Side chains at the interface of a riboflavin synthase minibinder

The target is riboflavin synthase from Photobacterium leiognathi: MFTGIIESIGNIGAIIRHNEDLSIVVNTNNLDISDVNIGDSIATNGVCLTVSKLLPSGYTADLSLETYKRTAFHSYRIGQEVNLEKAMLPTTRLGGHLVSGHVDGVGEVIEFKRNGRAINIWVAVPVQLKKYLSEKGSVTIDGISLTINAVYQNVIKLTIVPHTLAETNLVNINIDKKVNVEIDMMARYLEKLIKVDRYESEKTSNVSMDLERYGFIS

The starting design is a minibinder of 92 residues: PSVAETFKAYMESPDSQEMIRELISFTRELYRFFMYMFENGREYTKEEVEFMLKNLYQLRVEHRLLLKFSDNPEAREALRMVEELLEIAEAL

The site has two parts. A helical stretch of the target, from Met185 to Glu200, offers hydrophobic side chains mixed with charged ones to all three binder helices. The target's loop from Met88 to Leu98, together with its Met1, meets the binder's second and third helices and the loop between them.

Every structure and every verdict on binding here comes from computation, and none from experiment. Each mutant is made from the template, meaning the best design so far, and is compared with it. Mutated residues always belong to the binder.

1. Q: In the first helix, Phe7 rests on target Val196 and Tyr199; in the second, Leu30 touches target Met1 and Leu98. What happens with isoleucine in place of Phe7 and valine in place of Leu30? A: Predicted affinity is higher, and this mutant becomes the template. Ile7 keeps both partners and adds target Glu200, while Val30 retains only Met1. A branched side chain may fit the target helix better than a ring, though neither mutation is tested alone.

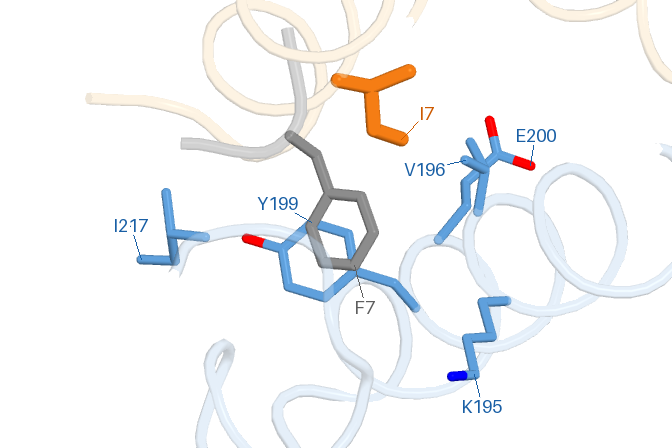
Isoleucine (orange) in place of Phe7 (gray), with target residues including Val196, Tyr199 and Glu200 in blue. Throughout, dashed lines are the polar contacts of just the one model drawn; the text follows the consensus of the predictions, so the two can differ.

2. Q: Glu29 grazes target Met1, and Asn55, in the third helix, lies against target Leu98 and Met186. What about isoleucine in place of Glu29 and methionine in place of Asn55? A: Predicted affinity is about the same, so the template stays. Both new residues keep the old partners, suggesting that extra hydrophobic surface finds little more to cover.

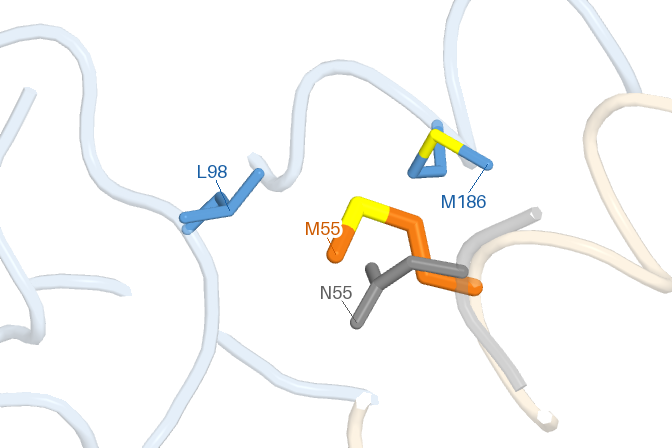
Methionine in place of Asn55, beside target Leu98 and Met186.

3. Q: Leu23, in the second helix, touches target Tyr189, while Phe51, in the third, covers target Leu94, Gly95, His97 and Leu98. How do tyrosine in place of Leu23 and glutamine in place of Phe51 fare? A: The pair is strongly disfavored by the calculation and is dropped. No reliable bound arrangement emerges. Glutamine may lack the broad nonpolar face the loop needs, or tyrosine may crowd the target helix.

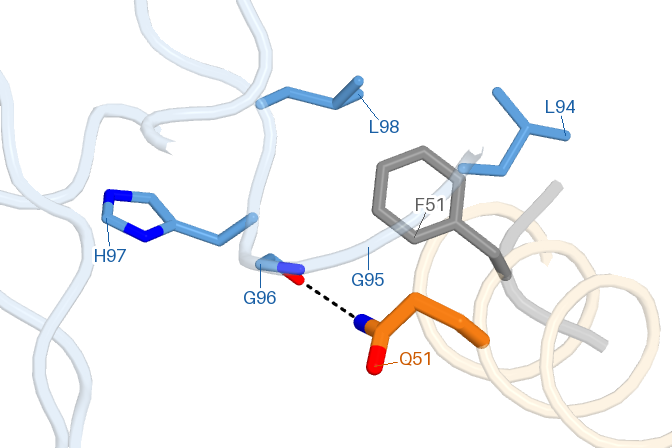
Glutamine in place of Phe51, with target Leu94 through Leu98.

4. Q: Glu48, in the third helix, forms a salt bridge with target Arg93 and a hydrogen bond to the target's Leu94 backbone. What follows from leucine in place of Glu48, plus tryptophan in place of Leu23 beside target Tyr189? A: The modelled interaction gets much weaker, and the template stands. The binder shifts, setting Trp23 against target Met185, Met186 and Tyr189, and Leu48 against target Pro90 and Leu94. Lost polar anchoring, added bulk or both could be responsible.

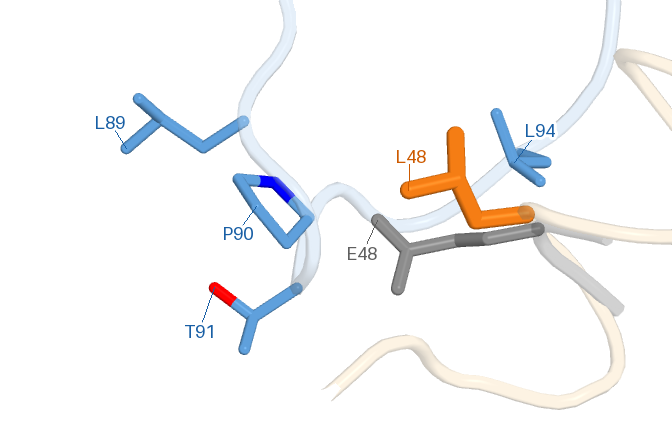
Leucine in place of Glu48 near target Pro90 and Leu94, with the old binder laid onto the new pose.

5. Q: Late in the third helix, Lys68 pairs with target Asp197 and Glu200. What does aspartate in place of Lys68 do? A: It is predicted to weaken binding and is not kept. Both salt bridges vanish, the binder moves, and Asp68 hydrogen-bonds to target Tyr214. The acidic patch probably repels the reversed charge.

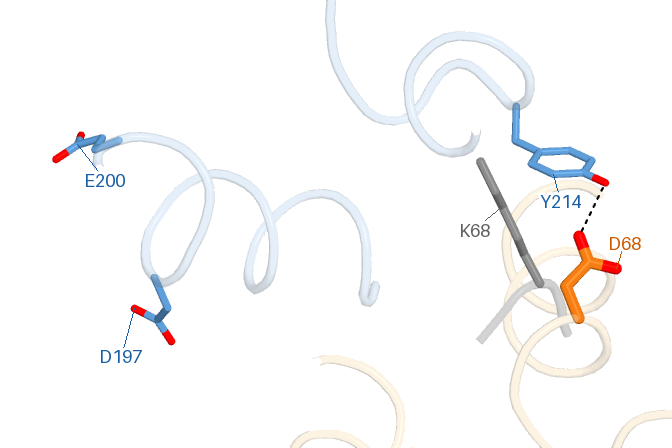
Aspartate in place of Lys68, with target Asp197, Glu200 and Tyr214.

6. Q: Met19, in the second helix, leans on target Tyr189 and Lys192. How does leucine in place of Met19 compare? A: The predicted effect is neutral, leaving the template as it is. Leu19 keeps target Lys192 and trades Tyr189 for Arg188, apparently an even exchange between similar hydrophobic side chains.

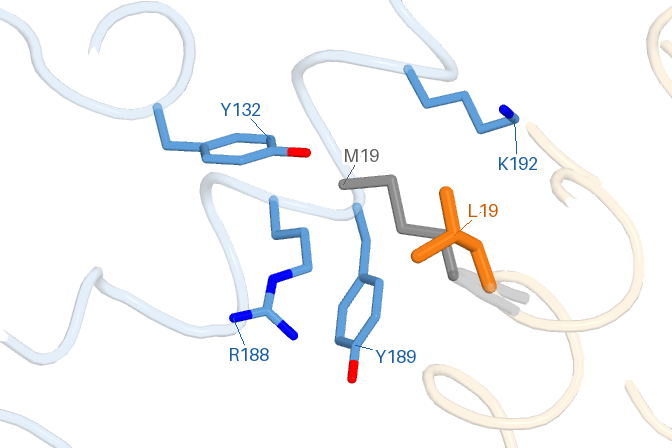
Leucine in place of Met19, near target Arg188, Tyr189 and Lys192.

7. Q: Val30 touches target Met1. What comes of methionine in place of Val30? A: Predicted affinity hardly moves, and valine stays. Met30 reaches target Leu98 instead of Met1, so this position seems to accept hydrophobic side chains of different lengths.

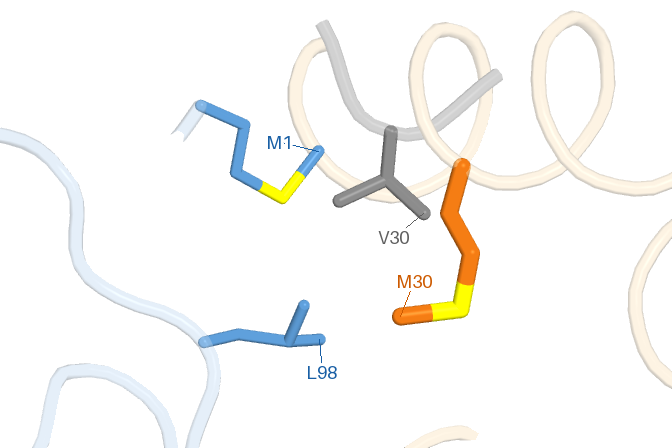
Methionine in place of Val30, with target Met1 and Leu98.

8. Q: Tyr36 and Asn40, toward the end of the second helix, both contact target Pro90. What happens with alanine in place of Tyr36 and serine in place of Asn40? A: The modelled interaction gets stronger, and both mutations are carried forward. The smaller residues only brush Pro90, so the contacts do not explain the gain.

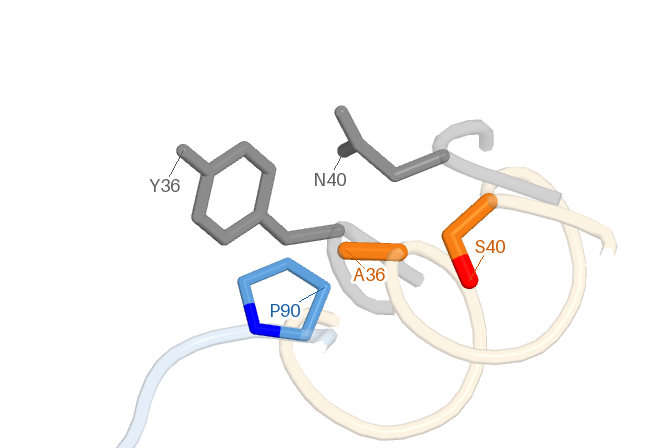
Serine in place of Asn40 and alanine in place of Tyr36, near target Pro90.

9. Q: Val3, in the first helix, meets target Tyr199, Glu200 and Lys203; Phe33, in the second, meets target Met1, Met88 and Leu89. What about proline in place of Val3 and aspartate in place of Phe33? A: The calculation shows no clear preference, and the template holds. Pro3 keeps target Tyr199 and Lys203, and Asp33 only target Met88. The lost contacts may matter little, or be offset by new ones, such as binder Met37 against target Met88.

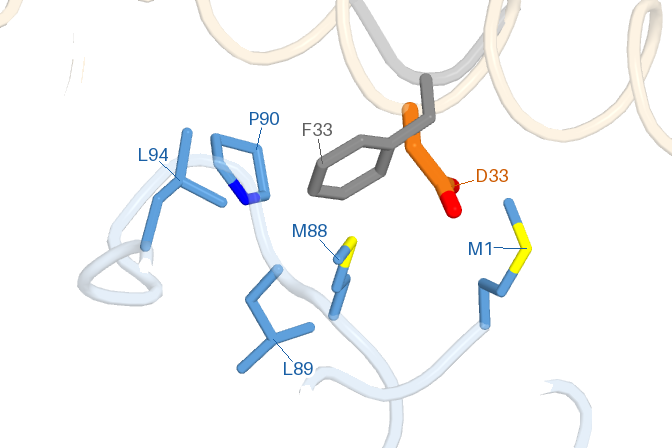
Aspartate in place of Phe33, with target Met1, Met88 and Leu89.

10. Q: Val3 still meets target Tyr199, Glu200 and Lys203, and the backbone of loop residue Glu43 hydrogen-bonds to target Arg93. What do leucine in place of Val3 and tryptophan in place of Glu43 bring? A: Predicted binding is essentially unchanged, and neither is kept. Leu3 has the same partners, and Trp43 preserves the hydrogen bond, presumably because that bond does not use the side chain.

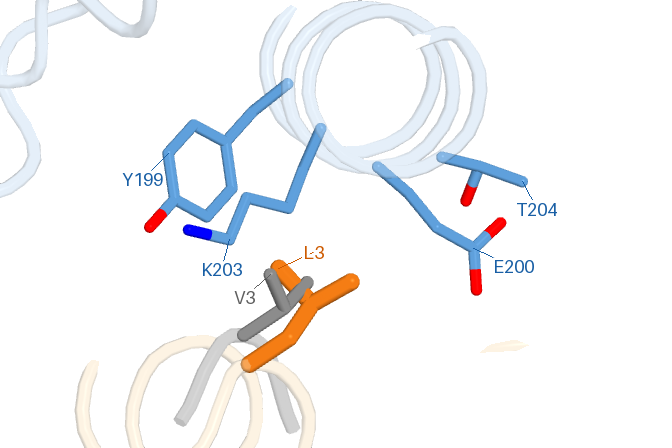
Leucine in place of Val3, beside target Tyr199, Glu200 and Lys203.

11. Q: Tyr10, in the first helix, lies on target Val196 and Phe216. What is the effect of valine in place of Tyr10? A: The modelled interaction stays about level, and the template remains. Val10 scarcely reaches Val196, but new contacts, including binder Met11 against that target residue, may compensate.

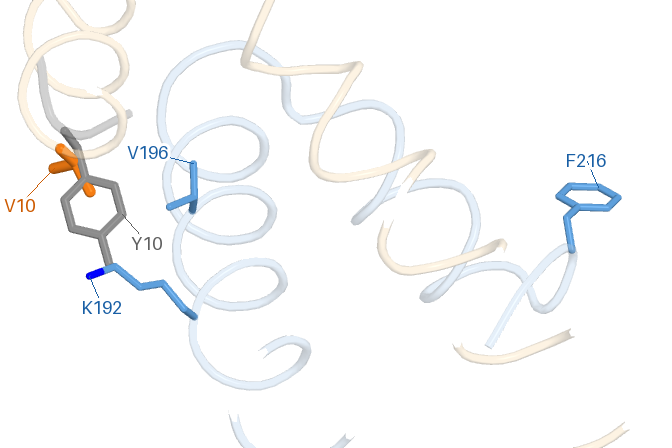
Valine in place of Tyr10, with target Lys192, Val196 and Phe216.

12. Q: Glu22, in the second helix, touches target Tyr189, and Phe51 spans target Leu94 through Leu98. How do isoleucine in place of Glu22 and asparagine in place of Phe51 fare? A: Predicted affinity is far lower, and the mutant is discarded. The binder cannot be placed with confidence. Both mutants with a polar amide at position 51 behave this way, which implicates the lost ring, although each carries a second mutation.

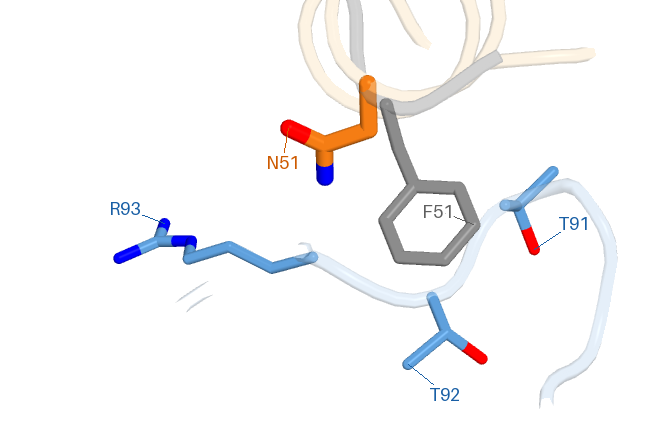
Asparagine in place of Phe51 near target Thr91, Thr92 and Arg93, with the old binder laid onto the new pose.

13. Q: Phe34, in the second helix, has no consistent target partner, while Glu62, in the third, sits against target Leu190. What follows from tyrosine in place of Phe34 and isoleucine in place of Glu62? A: This mutant is favored by the calculation and takes over as template. Tyr34 grazes target Leu98, and Ile62 nestles against target Met186, Tyr189 and Leu190. That nonpolar patch plausibly suits isoleucine better than a carboxylate, but the gain belongs to the pair.

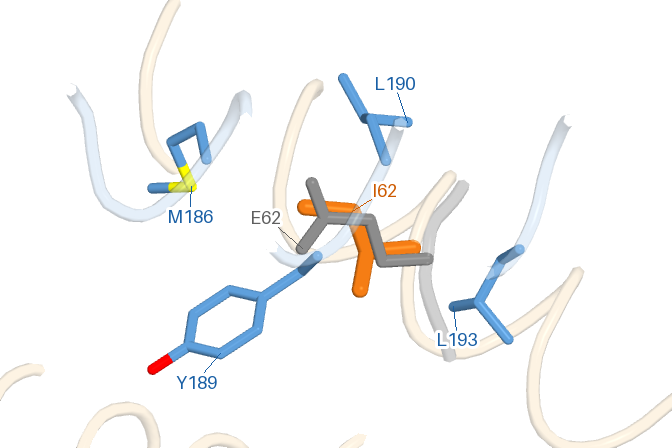
Isoleucine in place of Glu62, among target Met186, Tyr189, Leu190 and Leu193.

14. Q: Leu23 contacts target Tyr189, and Phe33 covers target Met1, Met88, Leu89 and Pro90. What about valine in place of Leu23 and glutamate in place of Phe33? A: The predicted effect is slightly negative, so the template stays. Val23 still reaches Tyr189, whereas Glu33 only skims target Met1 and Met88. Reduced packing may cost a little, but aspartate is tolerated at position 33 in mutant 9, so glutamate cannot simply take the blame.

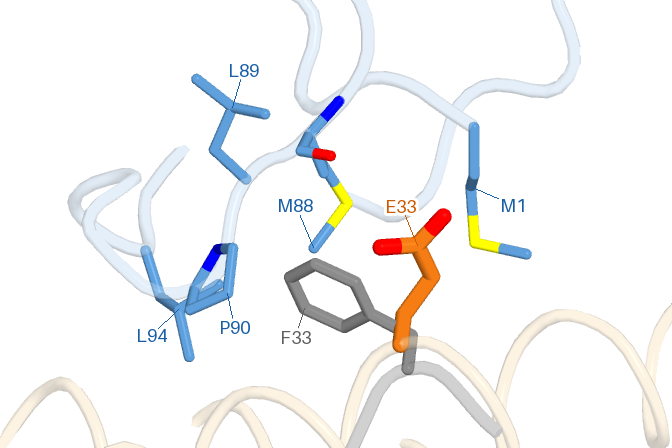
Glutamate in place of Phe33, with target Met1, Met88, Leu89 and Pro90.

15. Q: Toward opposite ends of the second helix, Asp15 brushes target Lys192 and Ala36 brushes target Pro90. What happens with glutamine in place of Asp15 and leucine in place of Ala36? A: Predicted affinity is much as before, and neither mutation is retained. Both contacts remain marginal, suggesting that these positions lie at the interface's rim.

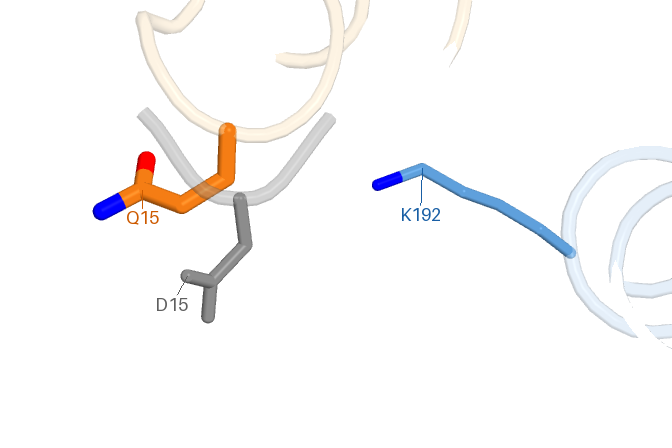
Glutamine in place of Asp15, near target Lys192.

16. Q: Ser16, early in the second helix, just reaches target Lys192. What does isoleucine in place of Ser16 do? A: It is predicted to strengthen binding and joins the template. Ile16 settles against Lys192, probably using the hydrocarbon stem of the lysine. Nearby, binder Tyr10 gains a hydrogen bond to that lysine's backbone and a contact with target Lys195, while binder Met11 meets target Leu193.

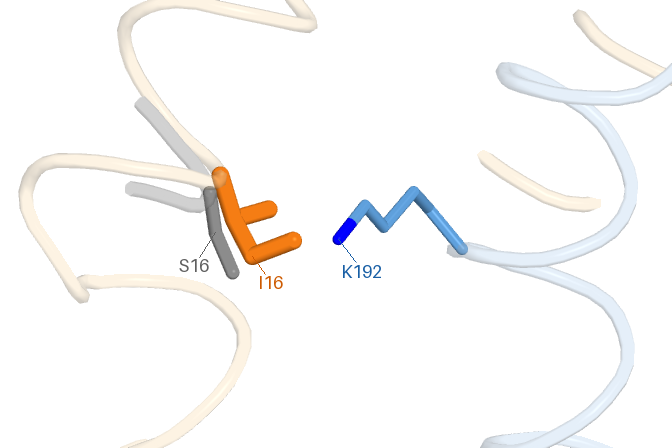
Isoleucine in place of Ser16, beside target Lys192.

17. Q: Phe33 covers target Met1 and Met88 through Pro90, and Phe69, just past the third helix, rests on target Val196, Asp197 and Glu200. How do isoleucine in place of Phe33 and tyrosine in place of Phe69 compare? A: The calculation rates them about equal to the template, which stands. Ile33 keeps only target Met1 and Met88, while Tyr69 adds hydrogen bonds to both target acids. Gains and losses may cancel, or both may be small.

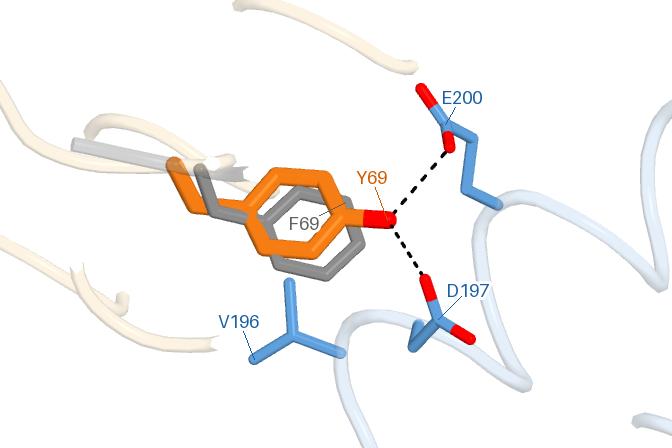
Tyrosine in place of Phe69, with target Val196, Asp197 and Glu200.

18. Q: Loop residue Arg42 hydrogen-bonds to the target backbone at Pro90 and Thr92 and touches Thr91, but lies near the like charge of target Arg93. What comes of phenylalanine in place of Arg42? A: Predicted affinity is lower, and arginine stays. Phe42 lies against target Thr91 and Arg93, but its ring cannot supply those hydrogen bonds, which seem to outweigh any relief from repulsion.

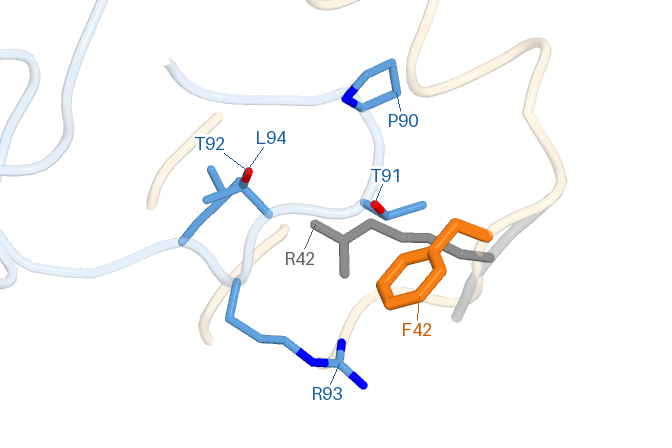
Phenylalanine in place of Arg42, with target Pro90 through Leu94.

The best design is mutant 16, whose predicted affinity is far higher than that of the start and whose interface is modelled with confidence. It carries Ile7, Ile16, Val30, Tyr34, Ala36, Ser40 and Ile62: PSVAETIKAYMESPDIQEMIRELISFTREVYRFYMAMFESGREYTKEEVEFMLKNLYQLRVIHRLLLKFSDNPEAREALRMVEELLEIAEAL

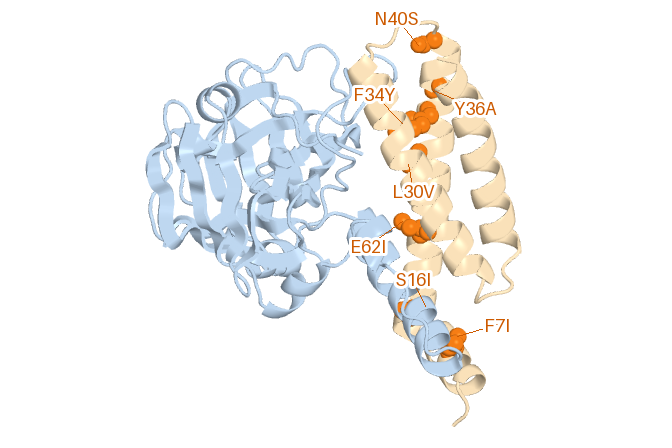
The final complex, with the target pale blue, the binder pale orange and the side chains that differ from the start as orange spheres.

What does this target want from a binder? Along the target helix, the predictions favor branched hydrophobic side chains: binder Ile16 against target Lys192 and, on the evidence of paired mutations, Ile7 against target Val196 and Tyr199 and Ile62 against target Met186, Tyr189 and Leu190. They also favor lysine over aspartate at binder position 68, facing target Asp197 and Glu200.

At the target loop, the predictions favor keeping the aromatic face of binder Phe51 and the hydrogen bonds that binder Arg42 and Glu48 make to the target backbone, although only Arg42 is tested alone. Small residues at binder positions 36 and 40 are favored as a pair, and positions 3, 10, 19 and 30 allow some variety. The changes to avoid, by these calculations, are an acid at 68 and a nonpolar ring at 42, and probably a polar amide at 51, a hydrophobic residue at 48 or a bulky aromatic at 23.